# Shaping a nanobody against a plant glutathione S-transferase

The starting design is a 121-residue nanobody that meets its target, a glutathione S-transferase from Amborella trichopoda, with all three CDR loops. All structures and binding outcomes here are computed, and none has been measured experimentally.

Target sequence: MTSLEKFEGVKILGTWTSPFCLRVELALNLKGISYEYIEQDLRNKSPLLLQLNPVHKKAPVLIHNDKAISESLIILEYIDETWQKIAPLVPENAYKKALVRFWADFFERKVIETTIEFTENLKVFEHGVQKDFEGENPFFNGEIPGFLGVVVCSLSSWIKVLEMVSGERLVVTEKTCVLFMASCFQ

Starting nanobody: QVQLVESGGGLVQAGGSLRLSCAASGFTASIPAAYWYRQAPGKEREWVAAILLLYNLTRYADSVKGRFTISRDNAKNTVYLQMNSLKPEDTAVYYCNVPEMIGPDDYESYWGQGTQVTVSA

Numbering is sequential along each chain, with no antibody scheme. The binder's Tyr35 (CDR1) and Tyr107 (CDR3) hydrogen-bond to Thr17 in a target loop, while its Ala50 and Leu52 (CDR2) rest against neighboring Trp16. Also in CDR2, Leu54, Tyr55 and Leu57 cover the target's helical residues Ser156, Met181 and Phe185, and Arg59 forms a salt bridge with its Glu25. From CDR3, Met101 and Pro104 lie against target Trp158, and Asp105 hydrogen-bonds to target Ser18.

Each variant makes replacements in the incumbent, the best design so far, and is compared with it.

## 1. What does Y35K/I51L/Y55L do in CDR1 and CDR2?

Result: The combination is predicted to be neutral, and the starting design stays. Lys35 keeps the tyrosine's contact with target Trp16 but loses Thr17. Leu55 cannot hydrogen-bond to target Ser156, but retains Met181 and adds Leu22, so nonpolar contact may offset the lost bonds. Position 51 only grazes Trp16 either way.

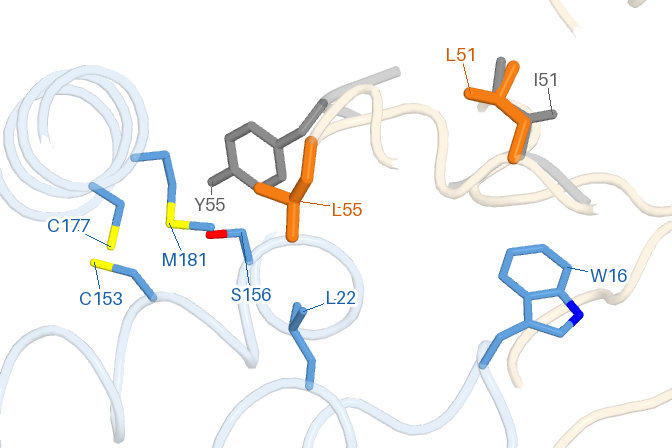
Y55L and I51L near target Trp16, Leu22, Ser156 and Met181, with old side chains gray, new ones orange and target residues blue. Dashes in these pictures mark polar contacts in a single prediction; the discussion ignores those that don't recur across predictions.

## 2. How does A33T/G103S, in CDR1 and CDR3, fare?

Result: The pair is predicted to improve binding and becomes the incumbent. Ala33 had no steady contact, whereas the larger Thr33 reaches target Trp16. Ser103, like the glycine, only brushes target Trp158. Elsewhere, binder Ala29 gains target Lys160 and Pro104 trades target Ile112 for Leu155, among other shifts. Thr33 plausibly fills a gap, though neither replacement is tested alone.

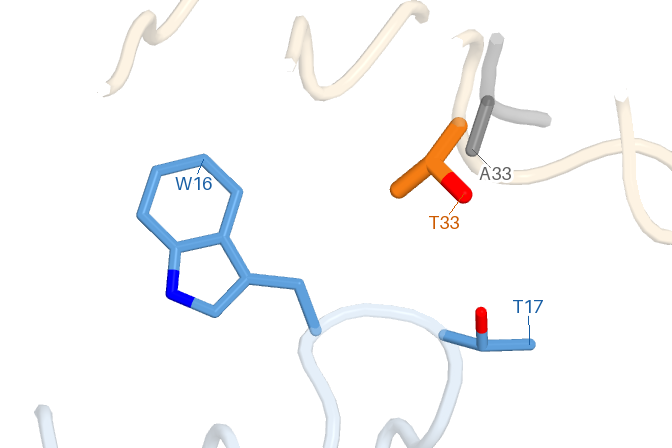
A33T beside target Trp16 and Thr17.

## 3. What follows from A29I/L52I in CDR1 and CDR2?

Result: This variant is predicted to be strongly deleterious, with no reliable placement on the target. In the incumbent, Ala29 fits against target Lys160 and Val161, and Leu52 skims Leu22. Isoleucine branches close to the backbone and might crowd either site, but the two effects cannot be separated.

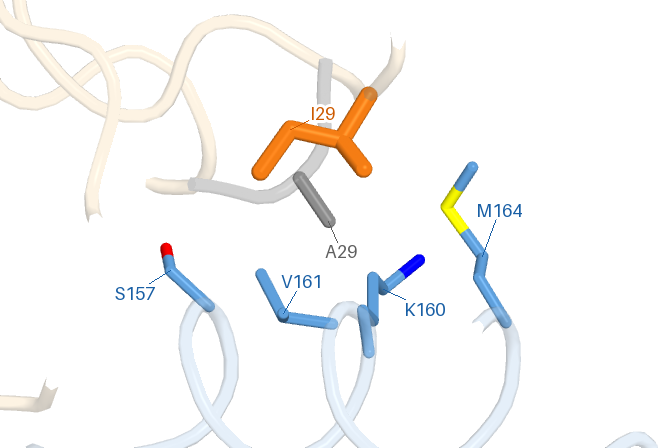
A29I beside target Ser157, Lys160, Val161 and Met164.

## 4. What does Y35T do in CDR1?

Result: This single replacement is predicted to impair binding severely, and no convincing complex forms. The incumbent's Tyr35 hydrogen-bonds to target Thr17, including its backbone. Threonine keeps a hydroxyl but is probably too short to deliver it. Reach may matter here, since the long lysine in variant 1 still touched Trp16 and was tolerated in that combination.

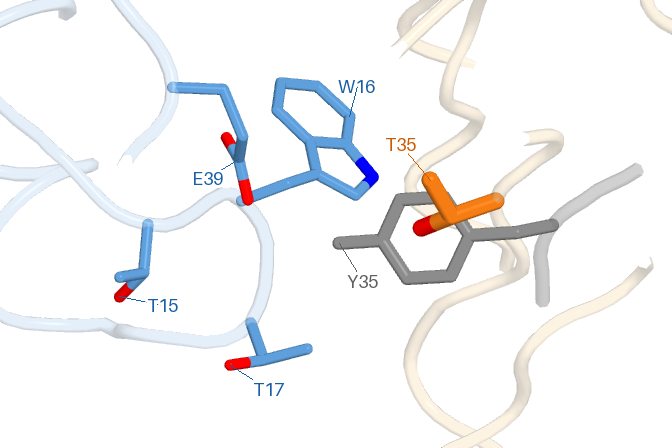
Y35T near target Thr15, Trp16, Thr17 and Glu39.

## 5. How does L57D/M101T, in CDR2 and CDR3, compare?

Result: The pair is predicted to be very harmful, leaving the binding arrangement uncertain. Leu57 had rested against target Phe185, and Met101 against Ser157 and Trp158. A charge beside one aromatic ring and a shorter side chain beside the other could each spoil nonpolar packing.

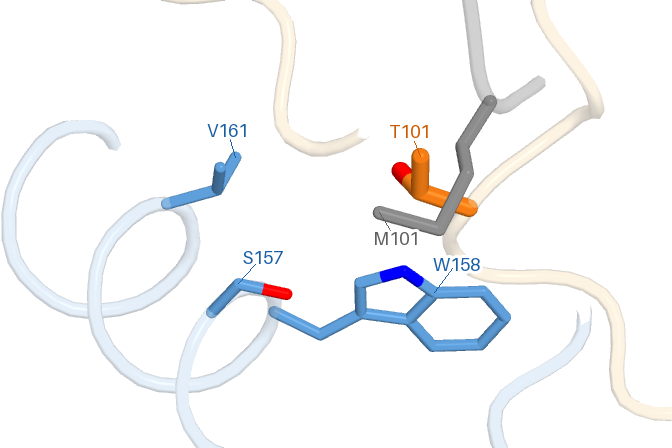
M101T beside target Ser157, Trp158 and Val161.

## 6. What comes of S30D/T33H/R59Q in CDR1 and CDR2?

Result: Together these are predicted to impair binding greatly, and the nanobody finds no dependable position. Ser30 was only marginally near target Val161, but Thr33 and Arg59 both touched Trp16, and Arg59 paired with Glu25. Glutamine cannot supply that charge, and histidine may be too bulky, though the blame cannot be assigned.

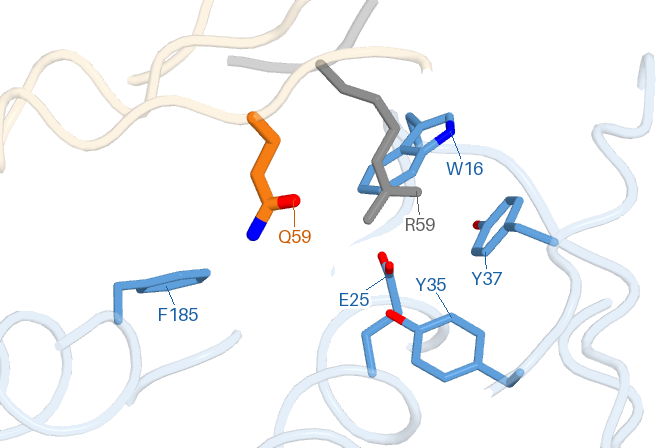
R59Q near target Trp16, Glu25, Tyr37 and Phe185.

## 7. What does L57Y do in CDR2?

Result: The replacement is predicted to be deleterious. Tyr57 touches target Phe185 just as leucine did. Elsewhere, despite some new packing, binder Tyr35 loses a hydrogen bond to target Thr17, Ala29 leaves target Lys160, and Tyr107 leaves target Leu42. The larger ring may nudge the whole nanobody out of its fit.

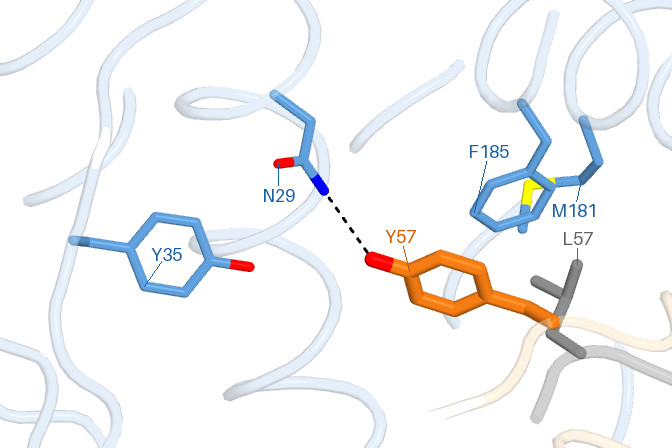
L57Y beside target Met181 and Phe185.

## 8. How does Y55L/S103K/Y107T, in CDR2 and CDR3, fare?

Result: A strongly harmful effect is predicted, with no trustworthy model of the complex. The variant removes Tyr55, which bonded to target Ser156, and Tyr107, which covered Thr17 and Leu42, and it adds a charge near target Trp158. Because Y55L was tolerated in variant 1, suspicion leans toward the CDR3 replacements, although the backgrounds differ.

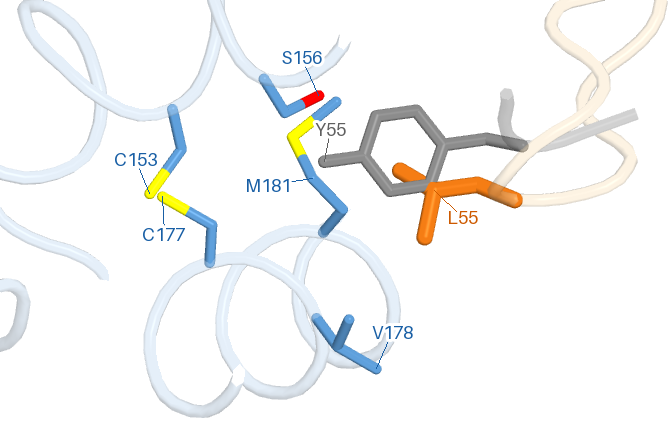
Y55L near target Cys153, Ser156, Cys177, Val178 and Met181.

## 9. What follows from I51V/P99W/Y107F in CDR2 and CDR3?

Result: The set is predicted to be beneficial and is carried forward. Pro99 touched only target Thr17, while Trp99 also reaches Leu42 and Arg43. Phe107 gives up the tyrosine's hydrogen bond to the Thr17 backbone but keeps its packing and adds target Ser18. Binder Thr33 now hydrogen-bonds to Thr17, and Val51 merely grazes Trp16. Broader aromatic coverage of these target loops is a likely explanation, though no replacement is isolated.

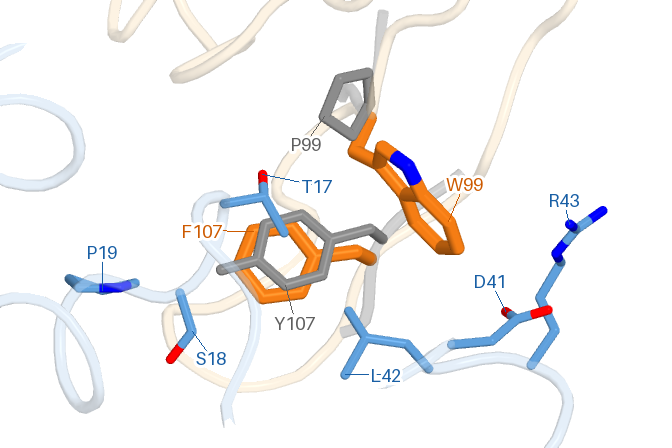
Y107F and P99W near target Thr17, Ser18, Leu42 and Arg43.

## 10. What does V51I/I102T do in CDR2 and CDR3?

Result: This pair is predicted to impair binding. Before and after, position 51 only brushes target Trp16 and position 102 only brushes Trp158, so their own contacts do not explain it. The effect may be indirect, as binder Pro32, Leu54 and Pro104 lose target Thr17, Lys160 and Leu155, respectively.

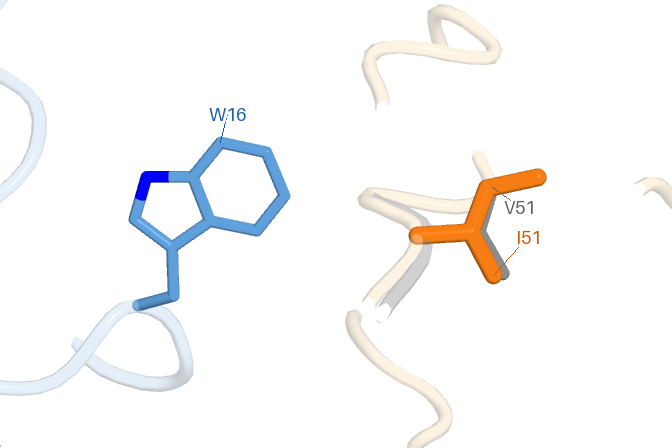
V51I beside target Trp16.

## 11. How does S109E in CDR3 compare?

Result: The replacement is predicted to be harmless but no better, so it is not kept. Serine hardly reached target Arg43, whereas glutamate forms a salt bridge with it. The pairing may repay little more than the cost of stripping water from the charges.

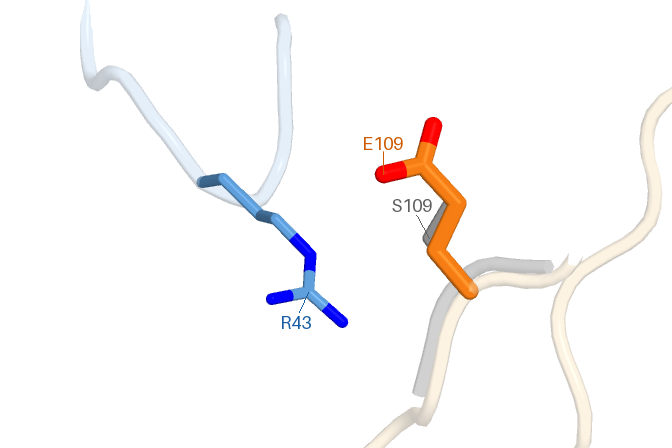
S109E beside target Arg43.

## 12. What comes of I102Y/S103I in CDR3?

Result: The variant is predicted to be highly deleterious. Tyr102 gains a backbone hydrogen bond with target Trp158, Ile103 stays as marginal as the serine, and binder Asp105 bonds to target Ser18. However, binder Tyr35 loses its bond to the Thr17 backbone, Trp99 leaves target Leu42, and Met101 leaves Ser157. The added bulk may displace CDR3 from more valuable contacts.

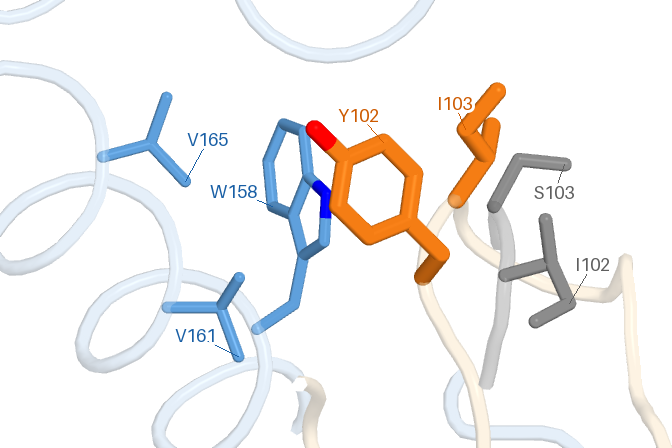
I102Y/S103I near target Trp158, Val161 and Val165, with the old binder laid onto the new pose.

## 13. What does L54D do in CDR2?

Result: Aspartate here is predicted to be harmful. Leu54 lay against target Ser156 and Lys160, and Asp54 exchanges that packing for a salt bridge to Lys160. Binder Pro32 and Met101 also lose target Thr17 and Ser157, while Leu57 and Ser103 gain Trp16 and Trp158. This spot seems to value nonpolar coverage above charge pairing.

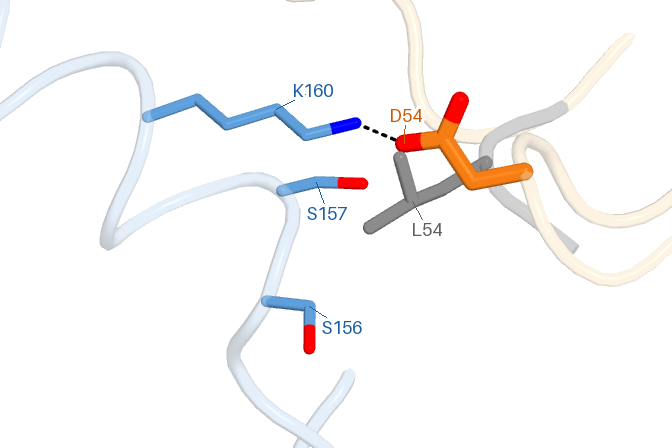
L54D beside target Ser156, Ser157 and Lys160.

## 14. How does Y55N/R59Y in CDR2 fare?

Result: Binding is predicted to be badly impaired, and no credible docked structure emerges. Asparagine probably cannot span target Ser156 and Met181 as Tyr55 did. Arg59 had lain along target Trp16 and Tyr37 while pairing with Glu25, a salt bridge tyrosine cannot make. Either loss could be responsible.

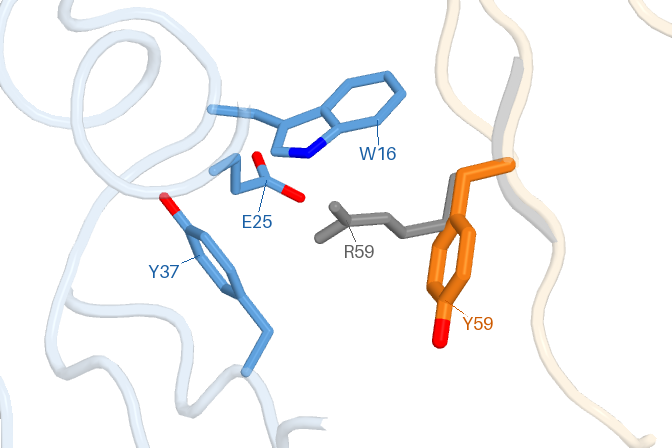
R59Y near target Trp16, Glu25 and Tyr37, with the variant laid onto the earlier design's pose.

## 15. What follows from T33S/R59Q in CDR1 and CDR2?

Result: These replacements are predicted to be severely harmful, leaving the complex unresolved. Thr33 both touched and hydrogen-bonded to target Thr17; serine keeps the hydroxyl but lacks the methyl. Gln59 removes the charge facing target Glu25. Every variant lacking Arg59 has fared very poorly, suggesting that it matters, although each carried other replacements.

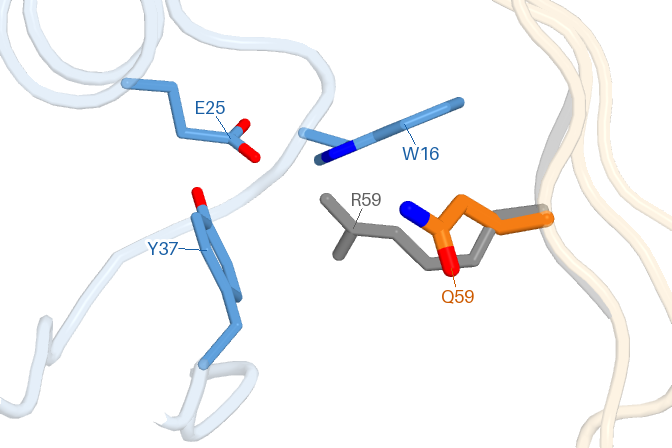
R59Q near target Trp16, Glu25 and Tyr37, with the variant laid onto the earlier design's pose.

## 16. What does L52R do in CDR2?

Result: Arginine is predicted to be helpful, and this variant becomes the incumbent. Leu52 touched only target Leu22. Arg52 keeps that contact, lies along Trp16, hydrogen-bonds to its backbone and forms a salt bridge with Glu25, while binder Pro32 loses target Thr17. The long side chain probably suits this site because it adds polar bonds without sacrificing packing.

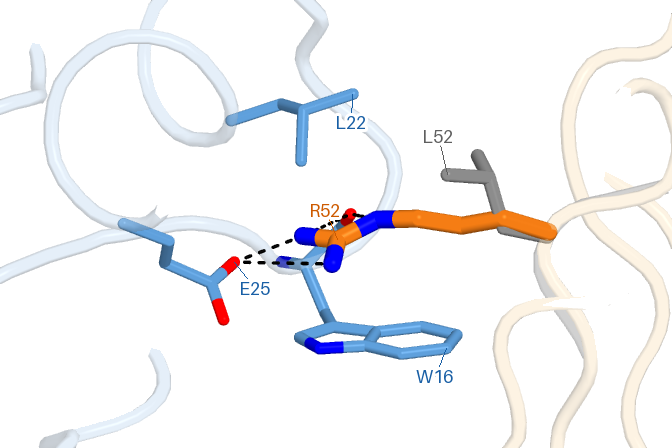
L52R beside target Trp16, Leu22 and Glu25.

## What this target wants from a binder

The best design overall is variant 16, which carries A33T/I51V/L52R/P99W/G103S/Y107F and is predicted to bind far better than the starting design, with a confidently modelled interface.

Final nanobody: QVQLVESGGGLVQAGGSLRLSCAASGFTASIPTAYWYRQAPGKEREWVAAVRLLYNLTRYADSVKGRFTISRDNAKNTVYLQMNSLKPEDTAVYYCNVWEMISPDDFESYWGQGTQVTVSA

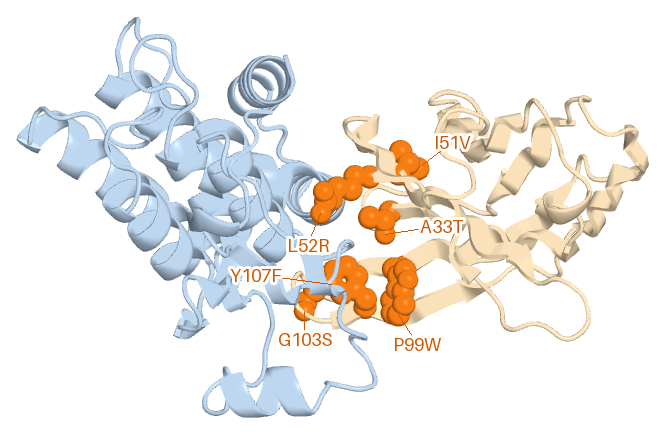
The whole final complex, with the target pale blue, the binder pale orange and side chains that differ from the start as orange spheres.

The predictions favor close coverage of the target's Trp16 and Thr17. On the binder, that means a small hydrogen-bonding threonine at 33, tyrosine's reach at 35, and aromatic rings at 99 and 107 that extend to target Leu42. They favor arginine at 52 to pair with target Glu25, and retaining Arg59, which in the final model rests against Trp16 while Arg52 makes the salt bridge.

Along the target's helices, the predictions favor largely nonpolar binder residues: Ala29 by Lys160 and Val161, Leu54 by Ser156 and Lys160, Tyr55 by Ser156 and Met181, Leu57 by Phe185, and Met101 and Pro104 by Trp158.

They disfavor shortening binder position 35 to threonine, enlarging 57 to tyrosine, and adding bulk at 102 and 103 together. A new salt bridge alone is no guide: Glu109 is predicted to be neutral and Asp54 harmful, while the favored Arg52 pairs its charge and preserves the packing around it.